Client: Which surface of the DUF211 domain-containing protein from Lokiarchaeum sp. does this nanobody cover?

Target sequence: MRVKYLLDVLKPHSPSVDFVAHALMDVNGVDRVSVKLDELDQKTASLHINIAGSDISFEELTNKMEELNCAIHSIDEVSIGQDDTKTDF

Starting nanobody: QVQLVETGGGLVQTGGSLRLSCKASGRTSSILAMGWFRQAPGKERDFVAKIVWISGSTTYADSVKGRFTISRDNASNMVYLLMNNLKPEDTAVYYCAAANVITIKELRPSEVDYWGQGTQVTVSS

Predicted complex (target, then binder):
Amino acid sequence: MRVKYLLDVLKPHSPSVDFVAHALMDVNGVDRVSVKLDELDQKTASLHINIAGSDISFEELTNKMEELNCAIHSIDEVSIGQDDTKTDF
Amino acid sequence: QVQLVETGGGLVQTGGSLRLSCKASGRTSSILAMGWFRQAPGKERDFVAKIVWISGSTTYADSVKGRFTISRDNASNMVYLLMNNLKPEDTAVYYCAAANVITIKELRPSEVDYWGQGTQVTVSS
Repeated sequence: MRVKYLLDVLKPHSPSVDFVAHALMDVNGVDRVSVKLDELDQKTASLHINIAGSDISFEELTNKMEELNCAIHSIDEVSIGQDDTKTDF
Repeated sequence: QVQLVETGGGLVQTGGSLRLSCKASGRTSSILAMGWFRQAPGKERDFVAKIVWISGSTTYADSVKGRFTISRDNASNMVYLLMNNLKPEDTAVYYCAAANVITIKELRPSEVDYWGQGTQVTVSS
């Protein structure tokens, strides 16, 4: 099952945005990650993260975010399609 | 607020080499990745290569792997595309691109925040 998540995430200053993007690629089923820095304040950064892949466990995403000290503030979009469609990210 | 200026395009024979340069100026602190796209007549803009600004991690389209090399000079805000073993199918307008996002795979046109004006590369037989 093809899925896409658009997440609004709060990240402390560490780890870096580049590190977060690479770490999310390690989650089972993920085949694309795109991270945009939306806002930076004294202690945290606000990120918009697009995650796409097949049969991605949201629980596994949540666990990975916790390992990275990142908090999912909201799920802004969830898209679900069949694997035999060439759905673009 | 960000300006991208390409140089280095021109006419070259099959098997030849060119080096494209792109200078970023203006409010460049938000740029997380830079890269190159190309557009042949009647075609869409196709991804060529990108470099993540902080890490230097590179990504190439399959059609250019082993022939093209992207590099950067952080001090001068320059990105380069060294194109070796050029073929007629490489003929296109080459566009410098800059993005306020990090992607792990190819950069898509919809993810690009700033485009250069383009420079023509023509590969003759």

Consultant: It covers a helix face, from Val17 to Met25, and the neighboring strand, from Asp31 to Leu37, reaching toward Asp88 and Phe89. The nanobody's CDR3 runs along that strand, while CDR2 meets the target's Asp18. Numbering is sequential along each chain, with no antibody scheme. All structures and binding effects here are computed, not measured.

Client: The first round is Ile104Ser, in CDR3. Does it tighten or loosen the modelled complex?

Consultant: The isoleucine rests on the target's Ala21, His22 and Met25, and its backbone hydrogen-bonds to Val33. The substitution loosens the modelled complex, and no reliable pose emerges. Serine is probably too small and polar to cover this largely hydrophobic patch.

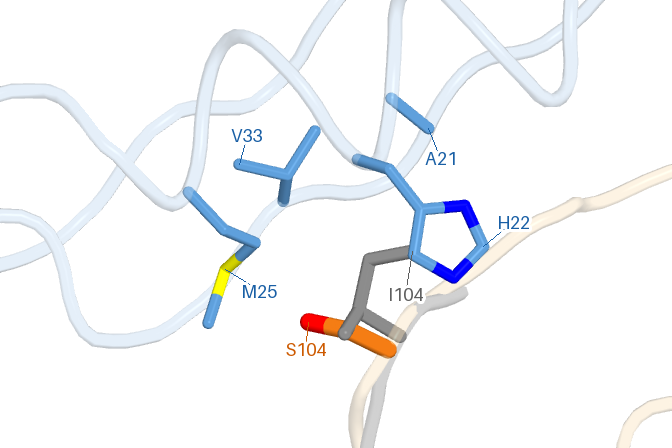
Ile104Ser overlaid on the earlier pose, with the old side chain gray, the new one orange, and target Ala21, His22, Met25 and Val33 blue. Here and below, any dashes link polar atoms that lie close in one sampled model; the text follows the consensus of the predictions, so the two can differ.

Client: Should I prioritize Ile104Pro, replacing that same isoleucine, when choosing which binders to make?

Consultant: Yes, predicted binding rises sharply, and this becomes the current lead. Proline keeps the three helix contacts and packs against target Val33, but gives up the backbone hydrogen bond. The binder's Thr103 now bonds to Val33's backbone and leaves Ser34, while its Lys105 loses a bond to Asp31. The ring plausibly covers the patch while stiffening the loop.

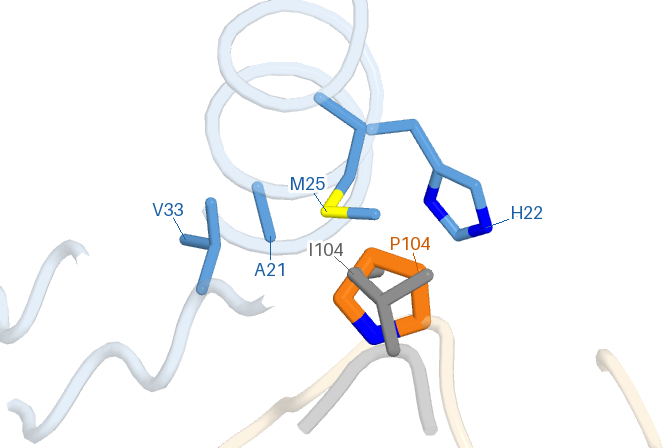
Ile104Pro beside target Ala21, His22, Met25 and Val33.

Client: Tell me whether Arg108Thr gains or loses affinity.

Consultant: This CDR3 arginine lies against the target's Arg32, despite their like charges, and hydrogen-bonds to the backbone of Phe89. The variant is predicted to lose a great deal of affinity, with no dependable pose. Threonine may be too short to reach these residues.

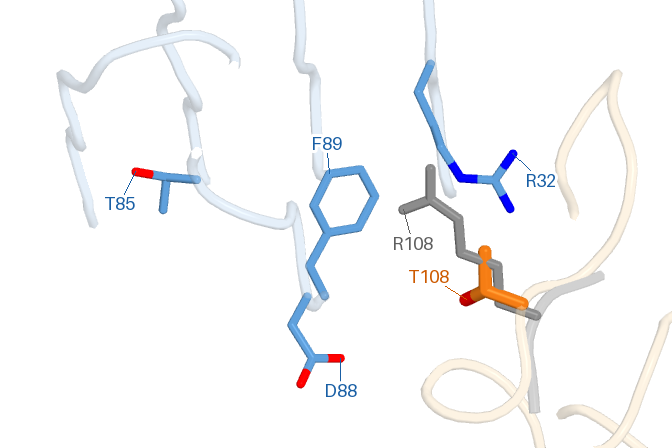
Arg108Thr with target Arg32, Thr85, Asp88 and Phe89.

Client: Is Arg108Lys, at the same spot against target Arg32, a stronger binder than the current lead?

Consultant: No, it is predicted to be far weaker, and its placement is uncertain. Length and positive charge seem insufficient. Arginine's flat guanidinium group can stack on another arginine, whereas lysine may bring the repulsion without that compensation.

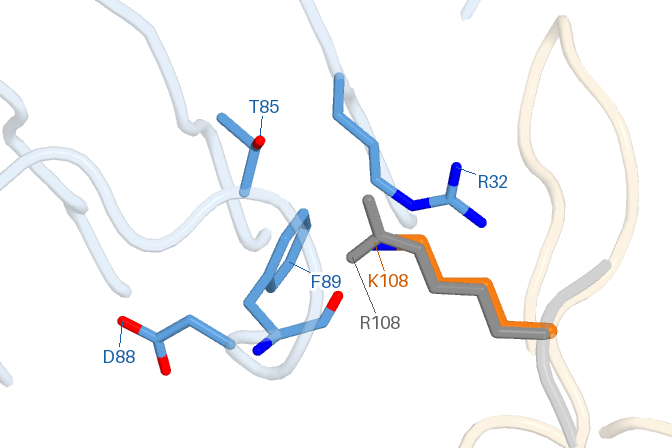
Arg108Lys overlaid on the earlier pose, near target Arg32, Thr85, Asp88 and Phe89.

Client: Does reversing that arginine's charge with Arg108Glu tighten or loosen the complex?

Consultant: It loosens the computed complex, though less than threonine or lysine does. Glutamate packs against target Arg32 and forms a salt bridge with it, but lacks the bond to Phe89. The charge pair probably replaces only part of what arginine provides.

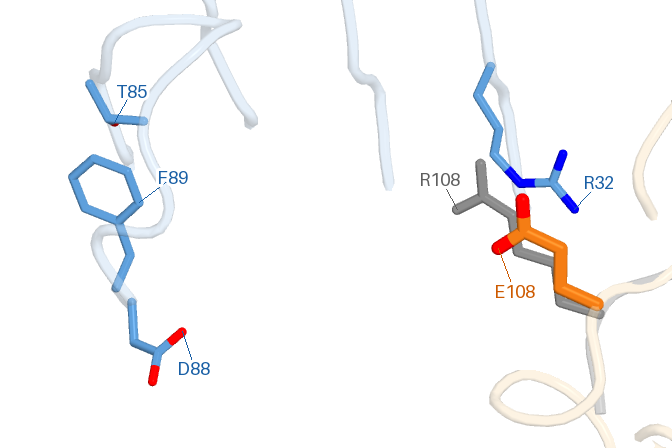
Arg108Glu near target Arg32, Thr85, Asp88 and Phe89.

Client: Should Asn100Met be a priority?

Consultant: This CDR3 asparagine only grazes the target's Val35, Lys36 and Leu37. There is no particular reason to prioritize it, as predicted binding is essentially unchanged. Methionine skims the same residues, apparently too peripheral for its hydrophobicity to matter.

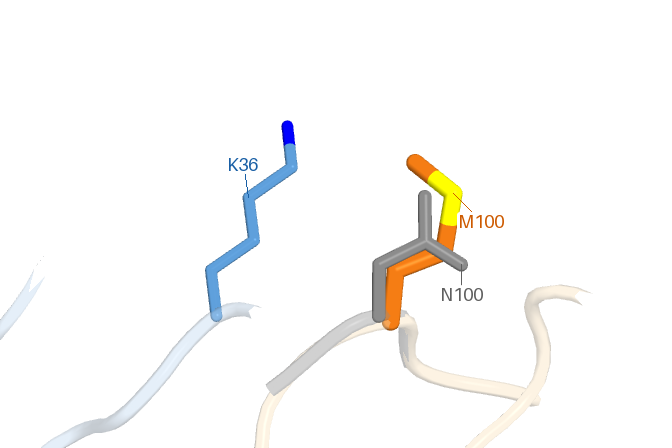
Asn100Met beside target Lys36.

Client: Tell me whether affinity rises or falls with Ile102His.

Consultant: The binder's Ile102 packs against target Val17 and Asp18 and shares a backbone hydrogen bond with Val35. Predicted affinity falls steeply, and the variant finds no convincing pose. A broad, polar ring may fit poorly between helix and strand.

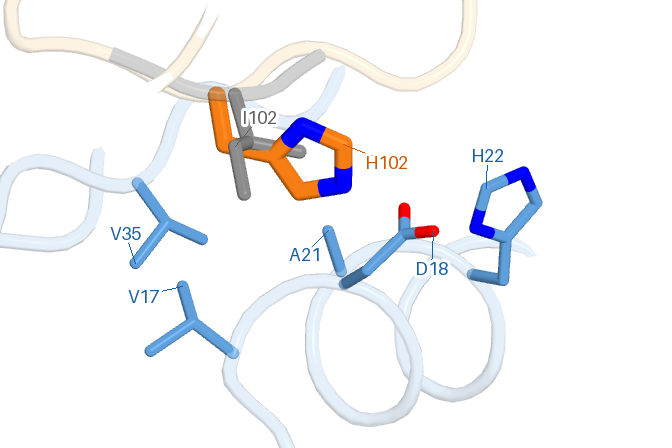
Ile102His overlaid on the earlier pose, among target Val17, Asp18, Ala21, His22 and Val35.

Client: Replacing the same isoleucine, is Ile102Thr stronger than the current lead?

Consultant: No, it is predicted to be equivalent. The backbone bond to target Val35 survives, while the packing on Val17 and Asp18 goes, as does the bond from binder Arg108 to Phe89. Threonine and isoleucine both branch at the beta carbon and suit extended backbones, so shape may matter more here than hydrophobicity. Isoleucine stays.

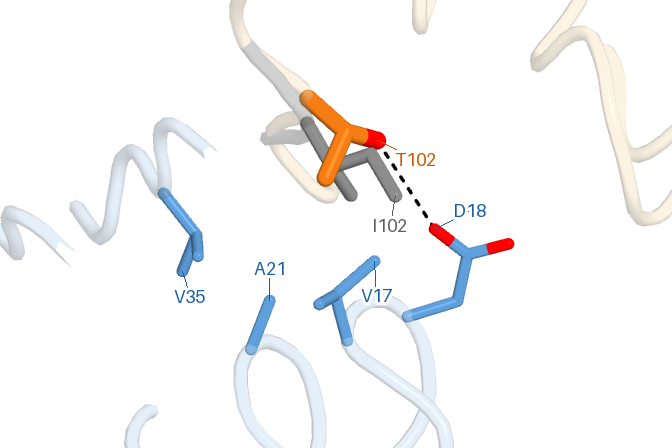
Ile102Thr with target Val17, Asp18, Ala21 and Val35.

Client: In the model, does Pro104Asp tighten or loosen the complex?

Consultant: The proline covers the target's Ala21, His22, Met25 and Val33. Replacing it loosens the modelled complex. The pose shifts, leaving aspartate just brushing Met25 and Asp31. Binder Leu32 and Ile54 move onto Asp18 and Asn100 bonds to Ser34, but Ser55 loses its bond to Asp18, and Val101 leaves Val35 and Lys36. As with serine, a polar group seems ill suited to this patch.

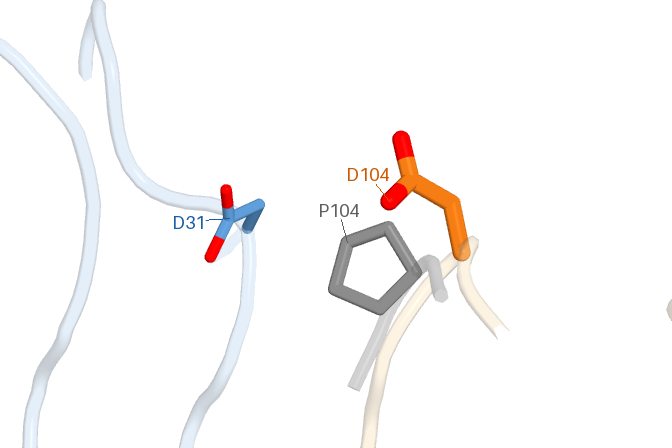
Pro104Asp near target Asp31, with the old binder laid onto the new pose.

Client: Should I prioritize Lys105Tyr?

Consultant: This CDR3 lysine leans on the target's Met25. Deprioritize the substitution, because predicted binding falls. Tyrosine packs against Met25, Arg32 and Val33 and bonds to Val33's backbone, and binder Thr103 regains Ser34. However, Thr103 loses its own bond to Val33, and binder Glu106 loses its backbone bond to Arg32. The ring appears to gain contacts at its neighbors' expense.

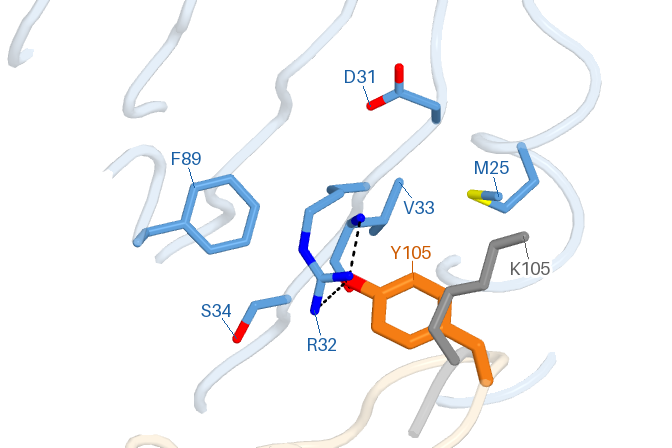
Lys105Tyr among target Met25, Asp31, Arg32, Val33, Ser34 and Phe89.

Client: Tell me whether Val52Ser, in CDR2, gains or loses affinity.

Consultant: The valine sits against the target's Asp18. The variant gains predicted affinity and becomes the current lead. Serine hydrogen-bonds to Asp18, and binder Ile102 adds packing on Val35. A hydroxyl is likely a better partner for that carboxylate than valine's methyl groups.

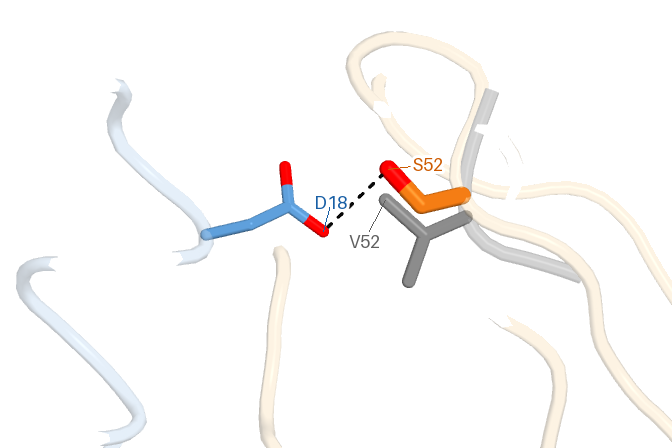
Val52Ser beside target Asp18.

Client: Ser52Arg replaces that hydrogen-bonding serine. Is it stronger than the current lead?

Consultant: No, the prediction is far weaker binding, without a trustworthy pose. Although arginine could in principle pair with target Asp18, there may be room here only for a small side chain.

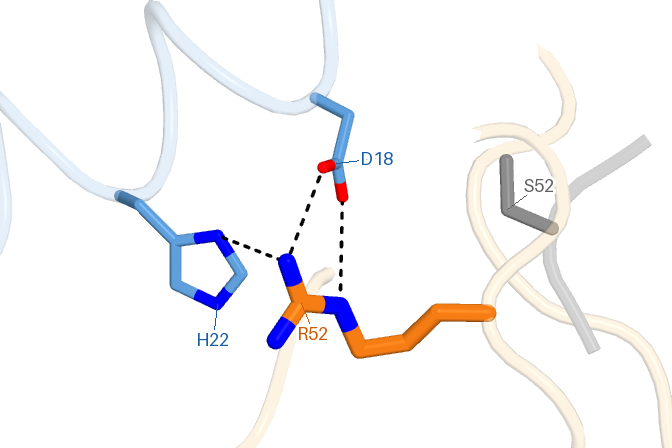
Ser52Arg with target Asp18 and His22.

Client: Does Thr103Val tighten or loosen the modelled complex?

Consultant: This CDR3 threonine hydrogen-bonds to the backbone of target Val33. The substitution tightens the modelled complex and is carried forward in the current lead. Valine packs against Ser34 instead, and binder Lys105 recovers its bond to Asp31's backbone, though Ile102 loses its packing on Val35. A similarly sized, nonpolar side chain may let the loop settle better along the strand.

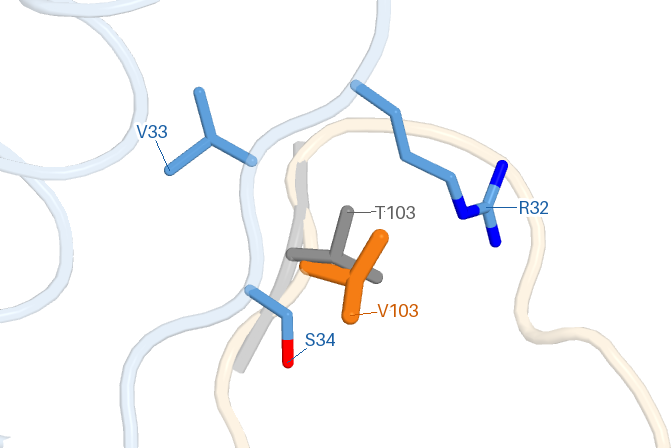
Thr103Val along target Arg32, Val33 and Ser34.

Client: Does Ser57Ala deserve priority?

Consultant: This CDR2 serine sits at the fringe of the target's Asp18. Predicted binding hardly moves, so nothing argues for it. Alanine makes the same glancing contact, suggesting that the hydroxyl contributes little.

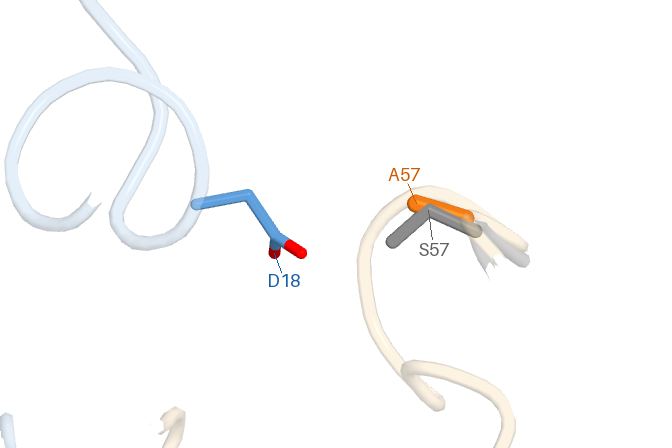
Ser57Ala near target Asp18.

Client: Tell me whether Leu32Phe, in the binder's CDR1, gains or loses affinity.

Consultant: The leucine packs against the target's Leu37. The variant loses predicted affinity. Phenylalanine keeps that contact and adds Lys36, so the contacts alone don't explain the loss.

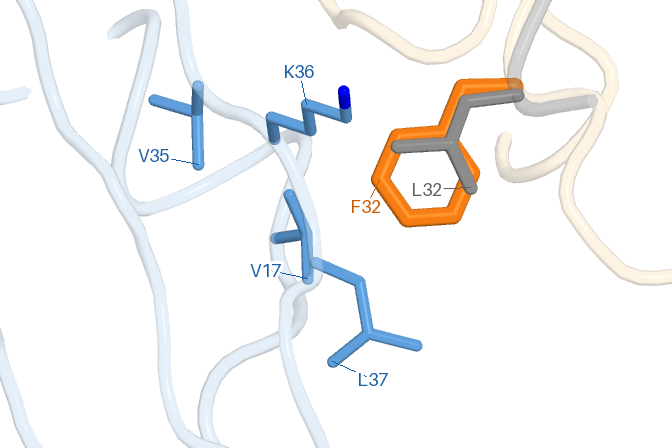
Leu32Phe with target Val17, Val35, Lys36 and Leu37.

Client: Is Val103Tyr a stronger binder than the current lead?

Consultant: The binder's valine rests on target Ser34. With tyrosine, predicted binding is much weaker. The ring spreads over Arg32, Ser34 and Phe89, while binder Lys105 loses its bond to Asp31. The bulk probably disturbs a stretch of loop that accommodates threonine or valine.

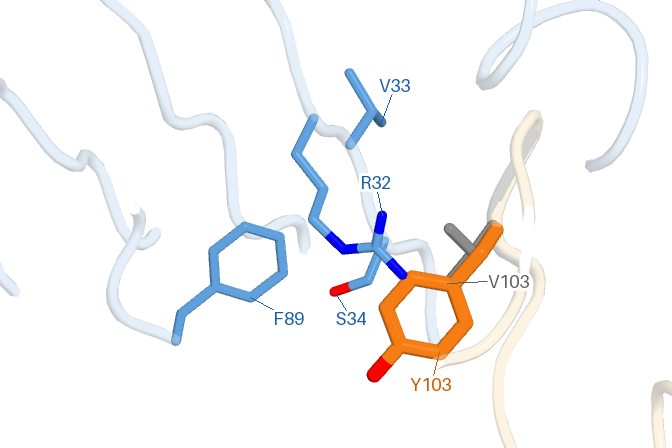
Val103Tyr against target Arg32, Val33, Ser34 and Phe89.

Client: Does Ile54Val tighten or loosen the complex?

Consultant: This CDR2 isoleucine packs on the target's Asp18. Shortening it does neither, leaving the modelled complex about as tight. Valine touches both Asp18 and Val17, so either branched side chain seems adequate. Isoleucine stays.

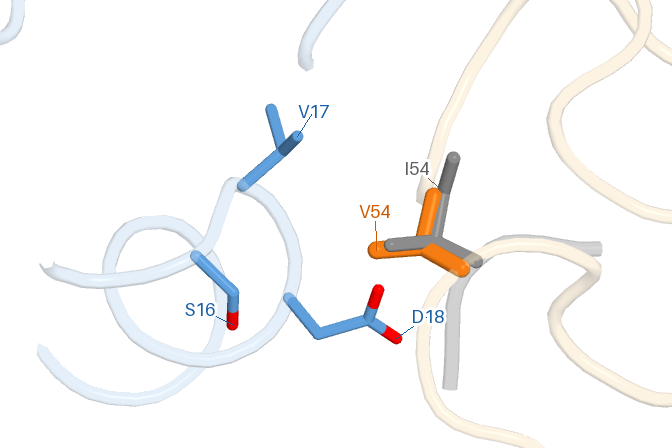
Ile54Val beside target Ser16, Val17 and Asp18.

Client: Should I prioritize Ser57Asn, at the serine that skims target Asp18?

Consultant: There is no particular reason to, since computed binding is much the same. Asparagine lightly brushes Asp18 and His22. Together with the alanine result, this suggests a tolerant position at the rim.

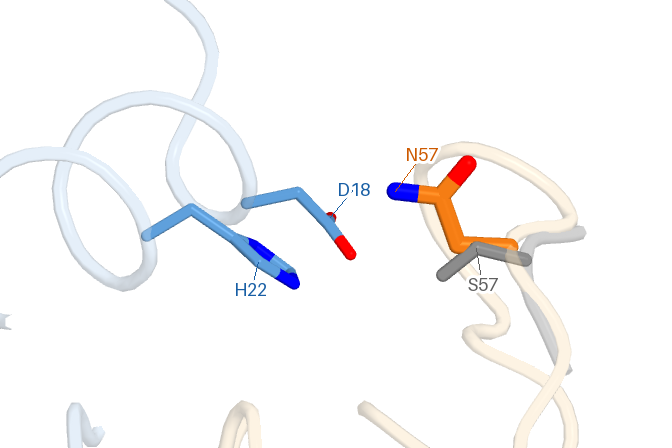
Ser57Asn near target Asp18 and His22.

Client: Tell me whether Asn100Arg gains or loses affinity.

Consultant: The asparagine has only faint contact with target Val35, Lys36 and Leu37. Predicted affinity stays about level. Arginine brings a like charge close to Lys36, but at this edge it may be exposed enough for water to soften the repulsion.

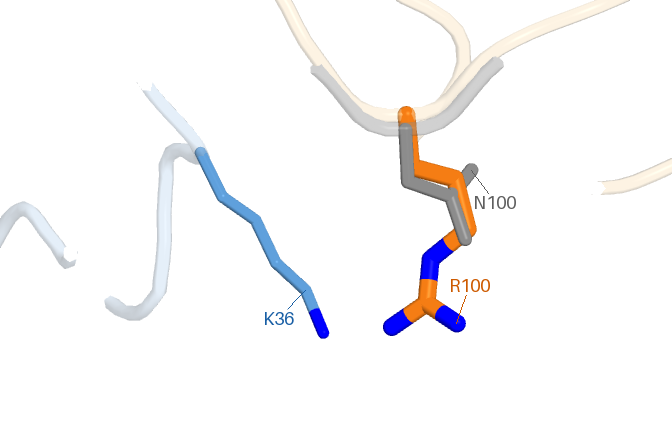
Asn100Arg beside target Lys36.

Client: Which design is best overall?

Consultant: The one carrying Val52Ser + Thr103Val + Ile104Pro. It has a confidently modelled interface and is predicted to bind far better than the starting nanobody, with proline giving the largest step.

Final nanobody: QVQLVETGGGLVQTGGSLRLSCKASGRTSSILAMGWFRQAPGKERDFVAKISWISGSTTYADSVKGRFTISRDNASNMVYLLMNNLKPEDTAVYYCAAANVIVPKELRPSEVDYWGQGTQVTVSS

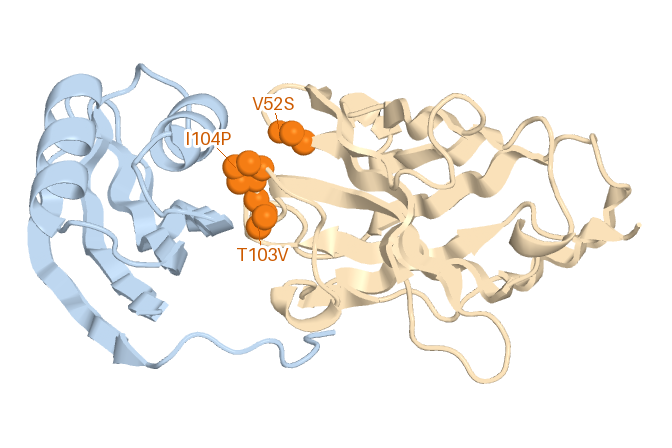
The whole final complex, with the target pale blue, the binder pale orange, and side chains that differ from the start as orange spheres.

Client: What does this target want from a binder?

Consultant: The predictions favor a CDR3 that lies closely along the target's strand, with backbone bonds to Val35 and Arg32. They favor a beta-branched residue at binder position 102, valine at 103 over target Ser34, and proline at 104 on the patch formed by Ala21, His22, Met25 and Val33. Arginine is preferred at binder position 108, where in the final model it packs on target Arg32 and forms a salt bridge with Asp88, while binder Glu111 pairs with Arg32. In CDR2, small hydrogen-bond donors suit the target's Asp18, as Ser52 and Ser55 illustrate.

On the binder, the predictions argue against small polar or acidic residues at 104, replacing Arg108, arginine at 52, and aromatic rings at 32, 102, 103 or 105, even where they add contacts. Positions 54, 57 and 100 tolerate the substitutions tried, but offer no predicted gain.